Mutations in an antibody Fv designed against a terminase small subunit

The methionine that begins the target's chain was the most distinctive residue of this site, which brought both ends of the protein together with several stretches of helix. The target was a terminase small subunit from Streptomycetaceae, possibly a single domain of it, and the binder was an antibody Fv. All structures and changes in binding described here came from computation, and none was measured.

Target sequence: MAYYELAKSYRLAQATRTGKKNAKRNIRLHDEVATAVNRQMVSDKRMLGLRALKPSHYVDAAITLVREVPVADLIKAADDFRDQHLGEEGGSASANHYSISTKNDEWLDDMMDELLLANTTGLHGHMINVIVQSLLAQLQAEAPA

Starting design: VH: EVQLVESGGGLVQPKGSLKLSCAASGFTFSDYYMNWVRQAPGKGLEWVARIRPGLLGYVTYYADSVKDRFTISRDDSQSMLYLQMNNLKTEDTAMYYCVRGAFDYWGQGTSVTVSS VL: DIQMTQSPASLSASVGETVTITCRASGNIDFVVAWFQQKQGKSPQLLVYNANNLVDGVPSRFSGSGSGTQYSLKINSLQPEDFGSYYCQHNEISSATFGGGTKLEIK

The two are predicted to dock like this:
């Protein structure tokens, strides 16, 4: 479940601060996606009492959530995200460094290779945004009304 | 109103097959993980299987006790969840519940009895 | 896989008493614990999710607590409608695990 992966990312990041196992990755999120992460994070901090919760935990958990999804489905979702944002150059996006697990960092490299082989490397940024949106949707679905 | 209605239970002989259905309404079925949970007579709850929503690739998961014998599937266009049960054993005798992903809504269950 | 050890297996109590049901996980599950009530002949009902969050409509005499590997459900001032079976549960992506259950009976 998405909340379990978020909790695991939070716990692993706390241990890694003493053991230095996480990778830093430059990721560009659209402002709407980054804002949605921040809203979810504020709500989860209050609900769960996790004071050191950060956007990095959401990005890391999001990647974990989709590692079993077929690459073709992720490419299609990224393509759909791009089409939904066509004509909006100002769907402004910011690059930030996110601390993620080594396994997820390696998976992102493998994913870039798959995009290269499919001649779709322009979808990399859109794919990451869709992956993050998928986590947020699952967190909301896992919280009973 | 969220509703989950199971059907397809009954009496079946060991090594037989049975397919359970669950009709969902009152929510966007395609957005949710779905589960089957069972309860043998007088016993506790046992999770059986889960299927992810289409956005997450419809990936399926099974309890070890049913792996390779049971198949969970869904039809999002009809808001239906299914459990195909093959090579049934007497220990599969239980009430089977259709359960929404957060375990917040449960059907009334359908009874399966596996006996000679 | 995480194992959930629930105790006690059965409990007798009088109306008005306070009871506590405990669940212990074989590894750290953080806040990812739910509690269910099942009355005889009925489907289970979710009471508490993410360790300490009450579902809307659940009476405030129910409360969940815990951290790490140990979690509890407390029922203050028992009412006649509270008798039944209670289950804890942990969820992961690939599995869900229920505790063995606690049958709460009127004394």
């Amino acid at each position: 479940m998405a909340y379990y992966e978020l909790a695991k990312s939070y716990r692993l990041a706390q241990a890694t601060r003493t053991g230095k196992k996480n990778a830093k990755r430059n990721i560009r999120l659209h402002d709407e996606v980054a804002t949605a992460v921040n809203r979810q994070m504020v709500s989860d901090k209050r609900m769960l009492g996790l004071r050191a919760l950060k956007p990095s935990h959401y990005v890391d958990a999001a990647i974990t959530l989709v590692r079993e999804v077929p690459v073709a489905d992720l490419i299609k979702a990224a393509d759909d995200f791009r089409d939904q944002h066509l004509g909006e150059e100002g769907g402004s996006a910011s690059a930030n460094h996110y601390s993620i697990s080594t396994k997820n960092d390696e998976w992102l490299d493998d994913m870039m290779d798959e995009l290269l082989l499919a001649n779709t490397t322009g979808l990399h940024g859109h794919m990451i945004n869709v992956i993050v949106q998928s986590l947020l949707a699952q967190l909301q679905a896992e919280a009973p009304a | 109103e969220v509703q989950l209605v199971e059907s397809g239970g009954g009496l079946v002989q060991p090594k037989g097959s049975l397919k359970l259905s669950c009709a969902a309404s009152g929510f966007t079925f395609s957005d949710y993980y779905m589960n089957w949970v069972r309860q043998a007579p007088g016993k506790g709850l046992e999770w059986v299987a889960r299927i992810r929503p289409g956005l997450l690739g419809y990936v399926t998961y099974y309890a070890d006790s049913v792996k390779d014998r049971f198949t969970i599937s869904r039809d999002d266009s009809q808001s239906m969840l299914y459990l195909q049960m093959n090579n049934l054993k007497t220990e599969d005798t239980a009430m089977y519940y259709c359960v929404r992903g957060a375990f917040d809504y449960w059907g009334q269950g359908t009874s399966v009895t596996v006996s000679s | 896989d995480i194992q959930m050890t629930q105790s006690p297996a059965s409990l007798s109590a009088s109306v008005g008493e306070t009871v506590t049901i405990t669940c212990r996980a074989s590894g750290n599950i953080d806040f990812v614990v739910a509690w269910f009530q099942q009355k005889q002949g009925k489907s289970p009902q979710l009471l508490v999710y993410n360790a300490n969050n009450l579902v809307d409509g659940v009476p405030s005499r129910f409360s969940g607590s815990g951290s790490g590997t140990q979690y509890s459900l407390k029922i203050n001032s028992l009412q006649p409608e509270d008798f039944g079976s209670y289950y804890c549960q942990h969820n992961e992506i690939s599995s869900a695990t229920f505790g063995g259950g606690t049958k709460l009976e009127i004394k």

Numbering ran sequentially along each chain, without a standard antibody scheme. Antibody residues are marked heavy or light below, and unmarked residues belong to the target.

In the starting model, the light chain covered Met1, Tyr3, Tyr4 and the hydrophobic patch of Met47, Leu48 and Leu50, while light Asp30 formed a salt bridge with Arg11. The heavy chain made hydrogen bonds to Glu68 and the backbone of Leu65, and lay along the last helix. Both chains reached Pro144. A script chose the mutations, and each mutant was built on the running best and compared with it.

The first mutant combined heavy Y33N, heavy D104W and light V32W, and was predicted to bind far worse. Originally, heavy Tyr33 lay against Met1 and Gln138, heavy Asp104 against Pro144, and light Val32 against Tyr4. The mutant could not be placed reliably on the target. The tryptophans may have crowded the interface, but no single mutation could be blamed.

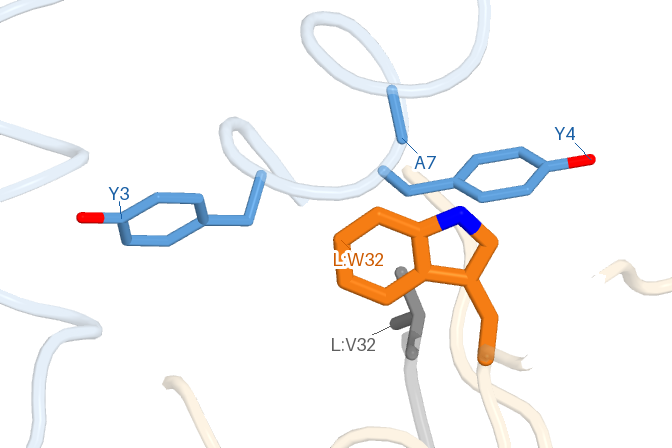
Light V32W is shown near Tyr3, Tyr4 and Ala7, with the old side chain in gray, the new one in orange and target residues in blue. Dashes in these pictures mark polar contacts in a single prediction; the text goes by what most predictions agree on, which may be fewer bonds.

Light Y49W was predicted to improve binding and became the running best. Tyrosine at this framework position touched Met47 and Pro144. Tryptophan kept both and also reached Tyr3 and Ala143, so its larger ring probably covered more of the nonpolar surface where these distant parts of the sequence met. Light Asn91 also gained a backbone hydrogen bond with Met1.

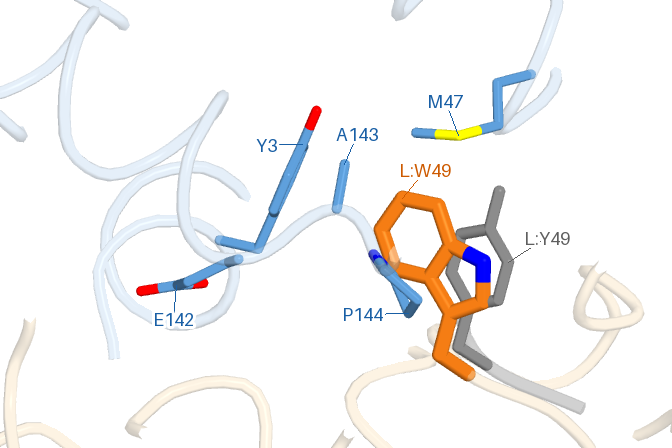
Light Y49W is shown with Tyr3, Met47, Glu142, Ala143 and Pro144.

With light N53D, computed binding went down sharply. Light Asn53, in CDR-L2, had rested against Met47, and the mutant had no dependable bound model. Aspartate is nearly the same shape as asparagine, which suggested that the cost lay in putting a negative charge beside a hydrophobic patch.

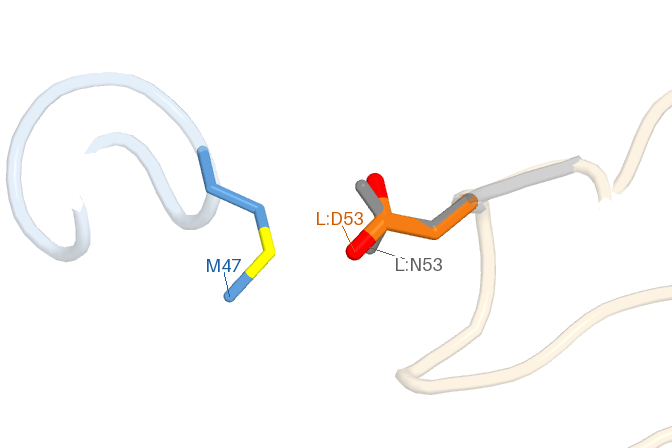
Light N53D, laid onto the earlier design's pose, is shown beside Met47.

Heavy P53T was favored by the calculation and was carried forward with light Y49W. Proline and threonine at this CDR-H2 position both only grazed Gln138, so direct contact did not explain the gain. Nearby, heavy Tyr33 reached Glu142, heavy Arg52 reached Met1, and heavy Leu56 moved from Leu65 to Val69, while light Asn91 drew back from Met1. Removing the rigid proline may have let the loop settle differently.

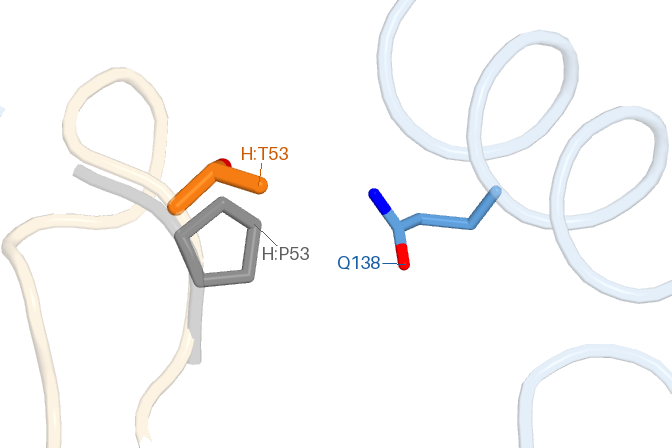
Heavy P53T is shown beside Gln138.

Heavy Y33S left computed binding about the same and was not kept. The CDR-H1 tyrosine had leaned on Met1 and Glu142, whereas serine only brushed Met1 and Gln138. Despite its contacts, the ring apparently brought little net benefit.

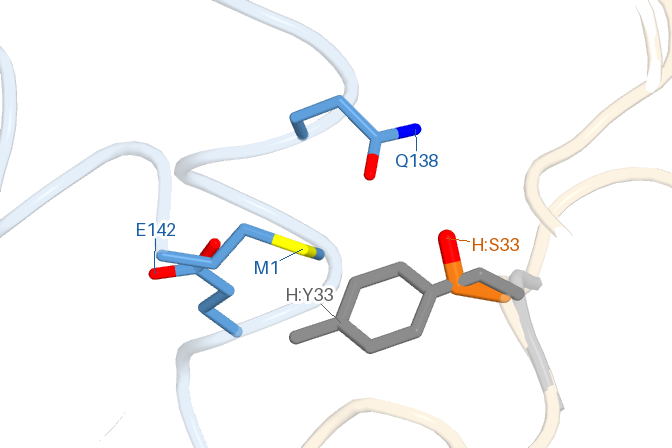
Heavy Y33S is shown with Met1, Gln138 and Glu142.

Heavy A102H was predicted to impair binding severely. Both residues met Glu142 from CDR-H3, so the larger side chain found no new partner, and heavy Arg52 lost touch with Met1. These changes hardly accounted for so large a drop, though the space against the helix may have been too tight for a ring.

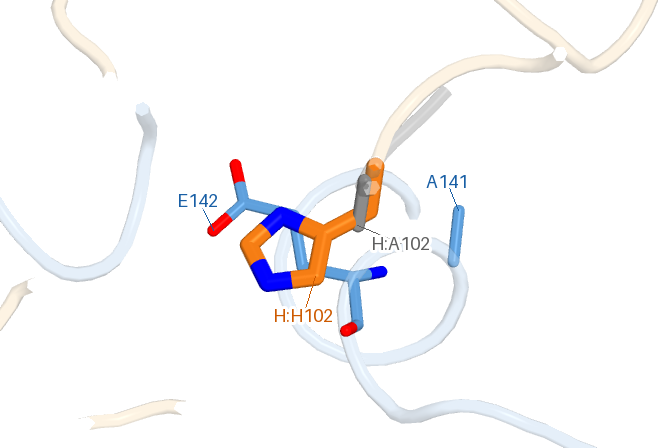
Heavy A102H is shown with Ala141 and Glu142.

The reversion light W49Y was strongly disfavored by the calculation. Tyrosine held on to Pro144 but gave up Tyr3, Met47 and Ala143. Heavy Arg50 and heavy Arg52 also left Met1, and a regained backbone hydrogen bond from light Glu92 to Met1 did not compensate. This supported the idea that the reach of the tryptophan mattered, and it stayed in the running best.

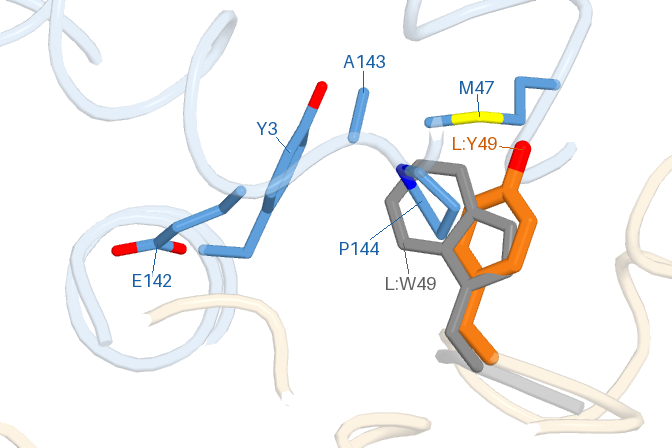
Light W49Y is shown with Tyr3, Met47, Glu142, Ala143 and Pro144.

The light F31Y mutant was predicted to bind worse. The CDR-L1 phenylalanine had nestled among Ala7, Leu48 and Leu50, but tyrosine made no lasting contact with the target, and the hydrogen bond between light Asn28 and Tyr4 disappeared. The added hydroxyl was probably a poor match for such nonpolar surroundings.

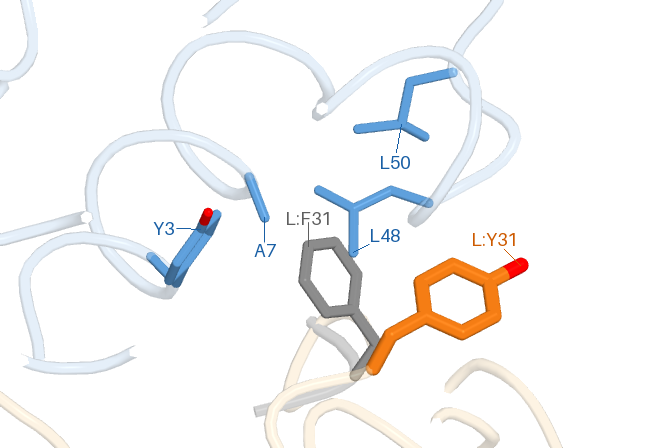
Light F31Y is shown with Tyr3, Ala7, Leu48 and Leu50.

When light W49Y, light N53K and light E92S were made together, computed binding went down steeply. Light Tyr49 again kept only Pro144. Light Lys53 still touched Met47, and light Ser92 stayed against Tyr4 while adding a backbone hydrogen bond with Met1. The reversion had caused a large predicted loss alone and could have explained this one, leaving the effects of the other mutations unknown.

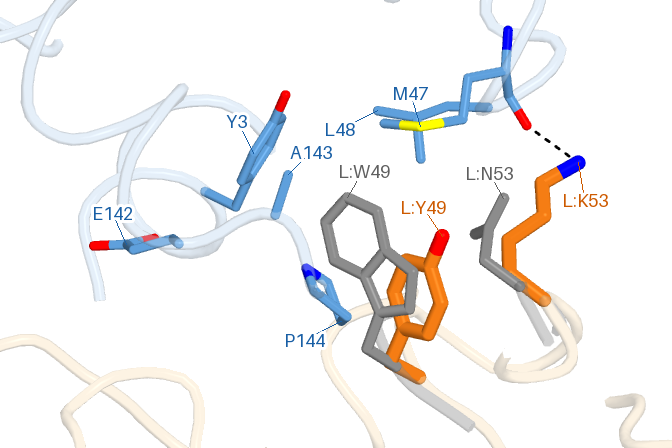
Light W49Y and light N53K are shown with Tyr3, Met47, Leu48, Ala143 and Pro144.

Heavy Y33A was predicted to make little difference to binding, and the running best stood. Alanine lost the tyrosine's contact with Glu142 and scarcely reached Met1. Like serine before it, it suggested that this position did not need a large side chain.

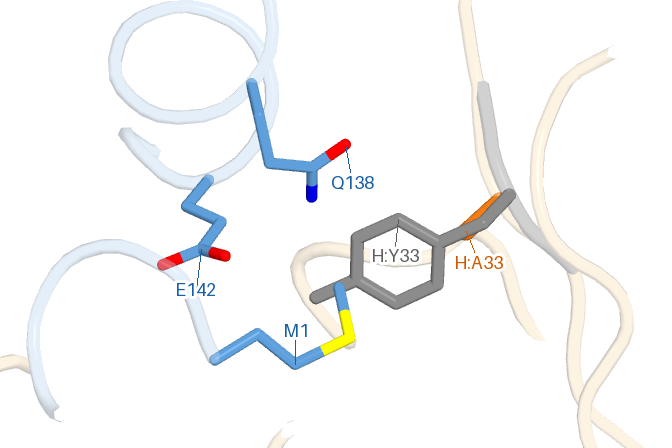
Heavy Y33A is shown with Met1, Gln138 and Glu142.

The combination of heavy Y32G, heavy R100N and heavy D104Y was neither clearly favored nor disfavored by the calculation, and was not adopted. Heavy Gly32 lost the contact with Ala141, and heavy Asn100 lost a faint one with Ala145. Heavy Tyr104 kept Pro144 and extended to Ala145. A gain at the target's tail may have offset the losses, or each change may have mattered little.

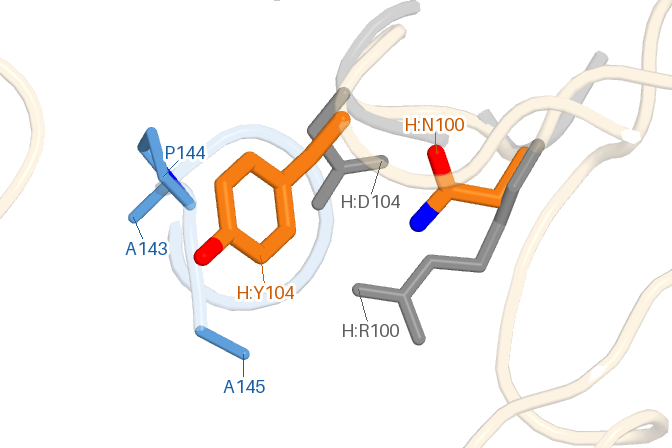
Heavy D104Y and heavy R100N are shown with Ala143, Pro144 and Ala145.

A mutant carrying heavy R100Y, light D30Y and light N91H was predicted to bind much worse. No trustworthy pose emerged for it. Heavy Arg100 and light Asn91 had made only glancing contacts, but light Asp30 had lain against Tyr4 and Ala7 and paired with Arg11. Losing that salt bridge was a plausible cause, although no mutant tested it alone.

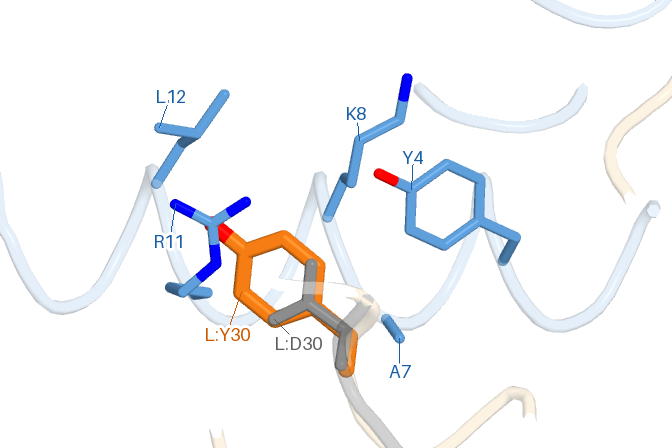
Light D30Y, laid onto the earlier design's pose, is shown with Tyr4, Ala7, Lys8, Arg11 and Leu12.

Heavy V59Y was predicted to impair binding. The CDR-H2 valine had only skimmed Glu68, Val69 and Pro70, whereas tyrosine settled against Val69 and Pro70. Heavy Arg52 lost Met1, but that had also happened in neutral mutants, so the contacts left the result unexplained. Closer contact with this loop was evidently not enough to help.

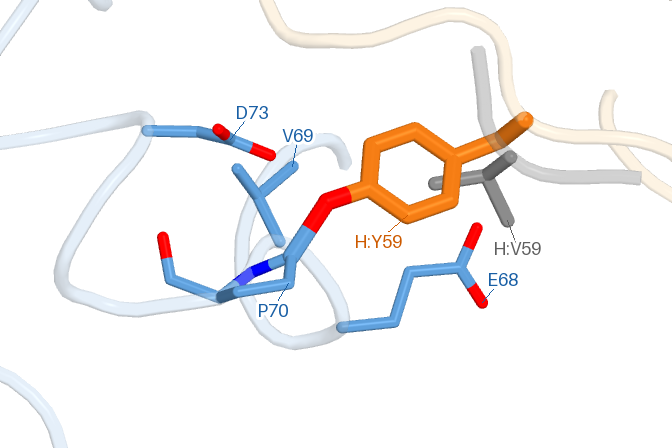
Heavy V59Y is shown with Glu68, Val69, Pro70 and Asp73.

The calculation strongly disfavored heavy Y32W. Tryptophan touched Ala141 just as the CDR-H1 tyrosine had, while heavy Tyr33 lost Glu142 and heavy Arg52 lost Met1. Since glycine had been tolerated here, albeit alongside other mutations, the trouble may have been extra bulk disturbing the neighboring residues.

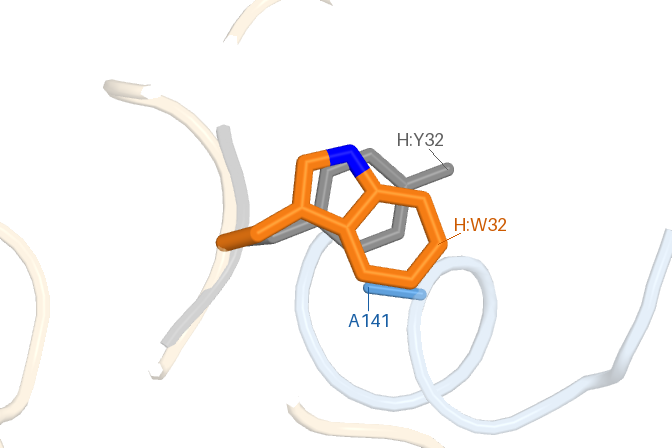
Heavy Y32W is shown beside Ala141.

With light N50L, light N91D and light I93L together, computed binding went up, and this mutant became the running best. Light Leu50 kept the asparagine's contacts with Tyr3 and Leu48 and added Met1 and Met47. Light Asp91 sat more firmly against Met1, and light Leu93 kept Leu65 but released Glu5. Light Glu92 regained its backbone hydrogen bond with Met1, as heavy Tyr33, heavy Arg50 and heavy Arg52 withdrew from that residue. Leucine plausibly suited the hydrophobic patch, and aspartate may have suited the positively charged amino terminus, but their contributions were not separated.

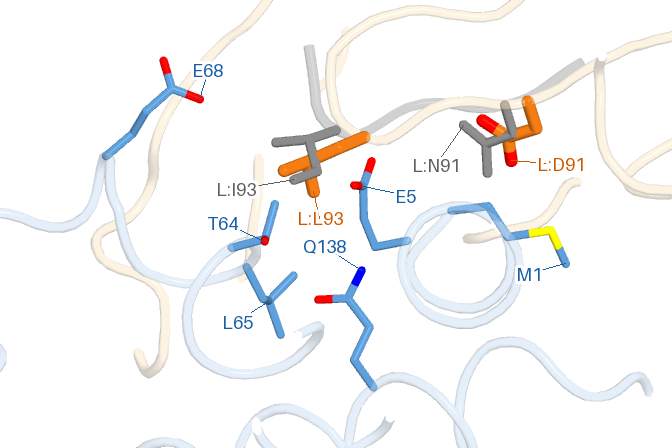
Light I93L and light N91D are shown with Met1, Glu5, Thr64, Leu65, Glu68 and Gln138.

That mutant was the overall best. It carried heavy P53T together with light Y49W, N50L, N91D and I93L, had a confidently modelled interface, and was predicted to bind far better than the starting design.

Final design: VH: EVQLVESGGGLVQPKGSLKLSCAASGFTFSDYYMNWVRQAPGKGLEWVARIRTGLLGYVTYYADSVKDRFTISRDDSQSMLYLQMNNLKTEDTAMYYCVRGAFDYWGQGTSVTVSS VL: DIQMTQSPASLSASVGETVTITCRASGNIDFVVAWFQQKQGKSPQLLVWLANNLVDGVPSRFSGSGSGTQYSLKINSLQPEDFGSYYCQHDELSSATFGGGTKLEIK

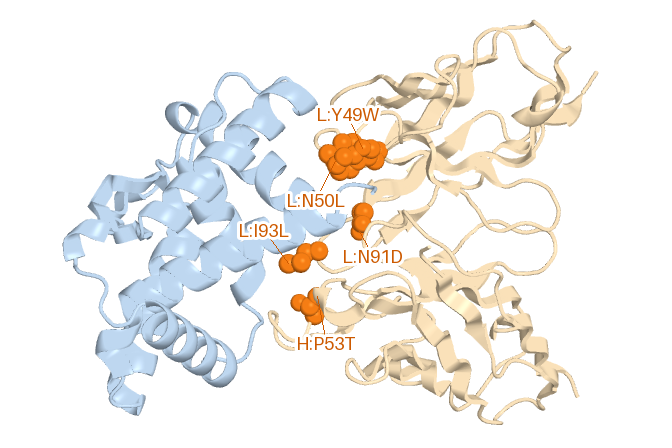
The whole final complex is shown with the target in pale blue, the binder in pale orange and the side chains that differ from the start as orange spheres.

Overall, the predictions favored a light chain that covered Met1, Tyr3, Met47, Leu48 and Pro144 with nonpolar side chains. The clearest preferences were tryptophan at light 49 and phenylalanine at light 31, each over tyrosine. Light Leu50, light Asp91 and light Leu93 were favored as a set, and the salt bridge from light Asp30 to Arg11 seemed worth keeping. On the heavy chain, threonine was favored over proline at position 53, while position 33 tolerated small residues. Heavy Arg52 and heavy Tyr61 supplied hydrogen bonds to the Leu65 backbone and Glu68, though neither was mutated. The calculations argued against aspartate at light 53 beside Met47, and against added bulk in the form of tryptophan at heavy 32, tyrosine at heavy 59 or histidine at heavy 102.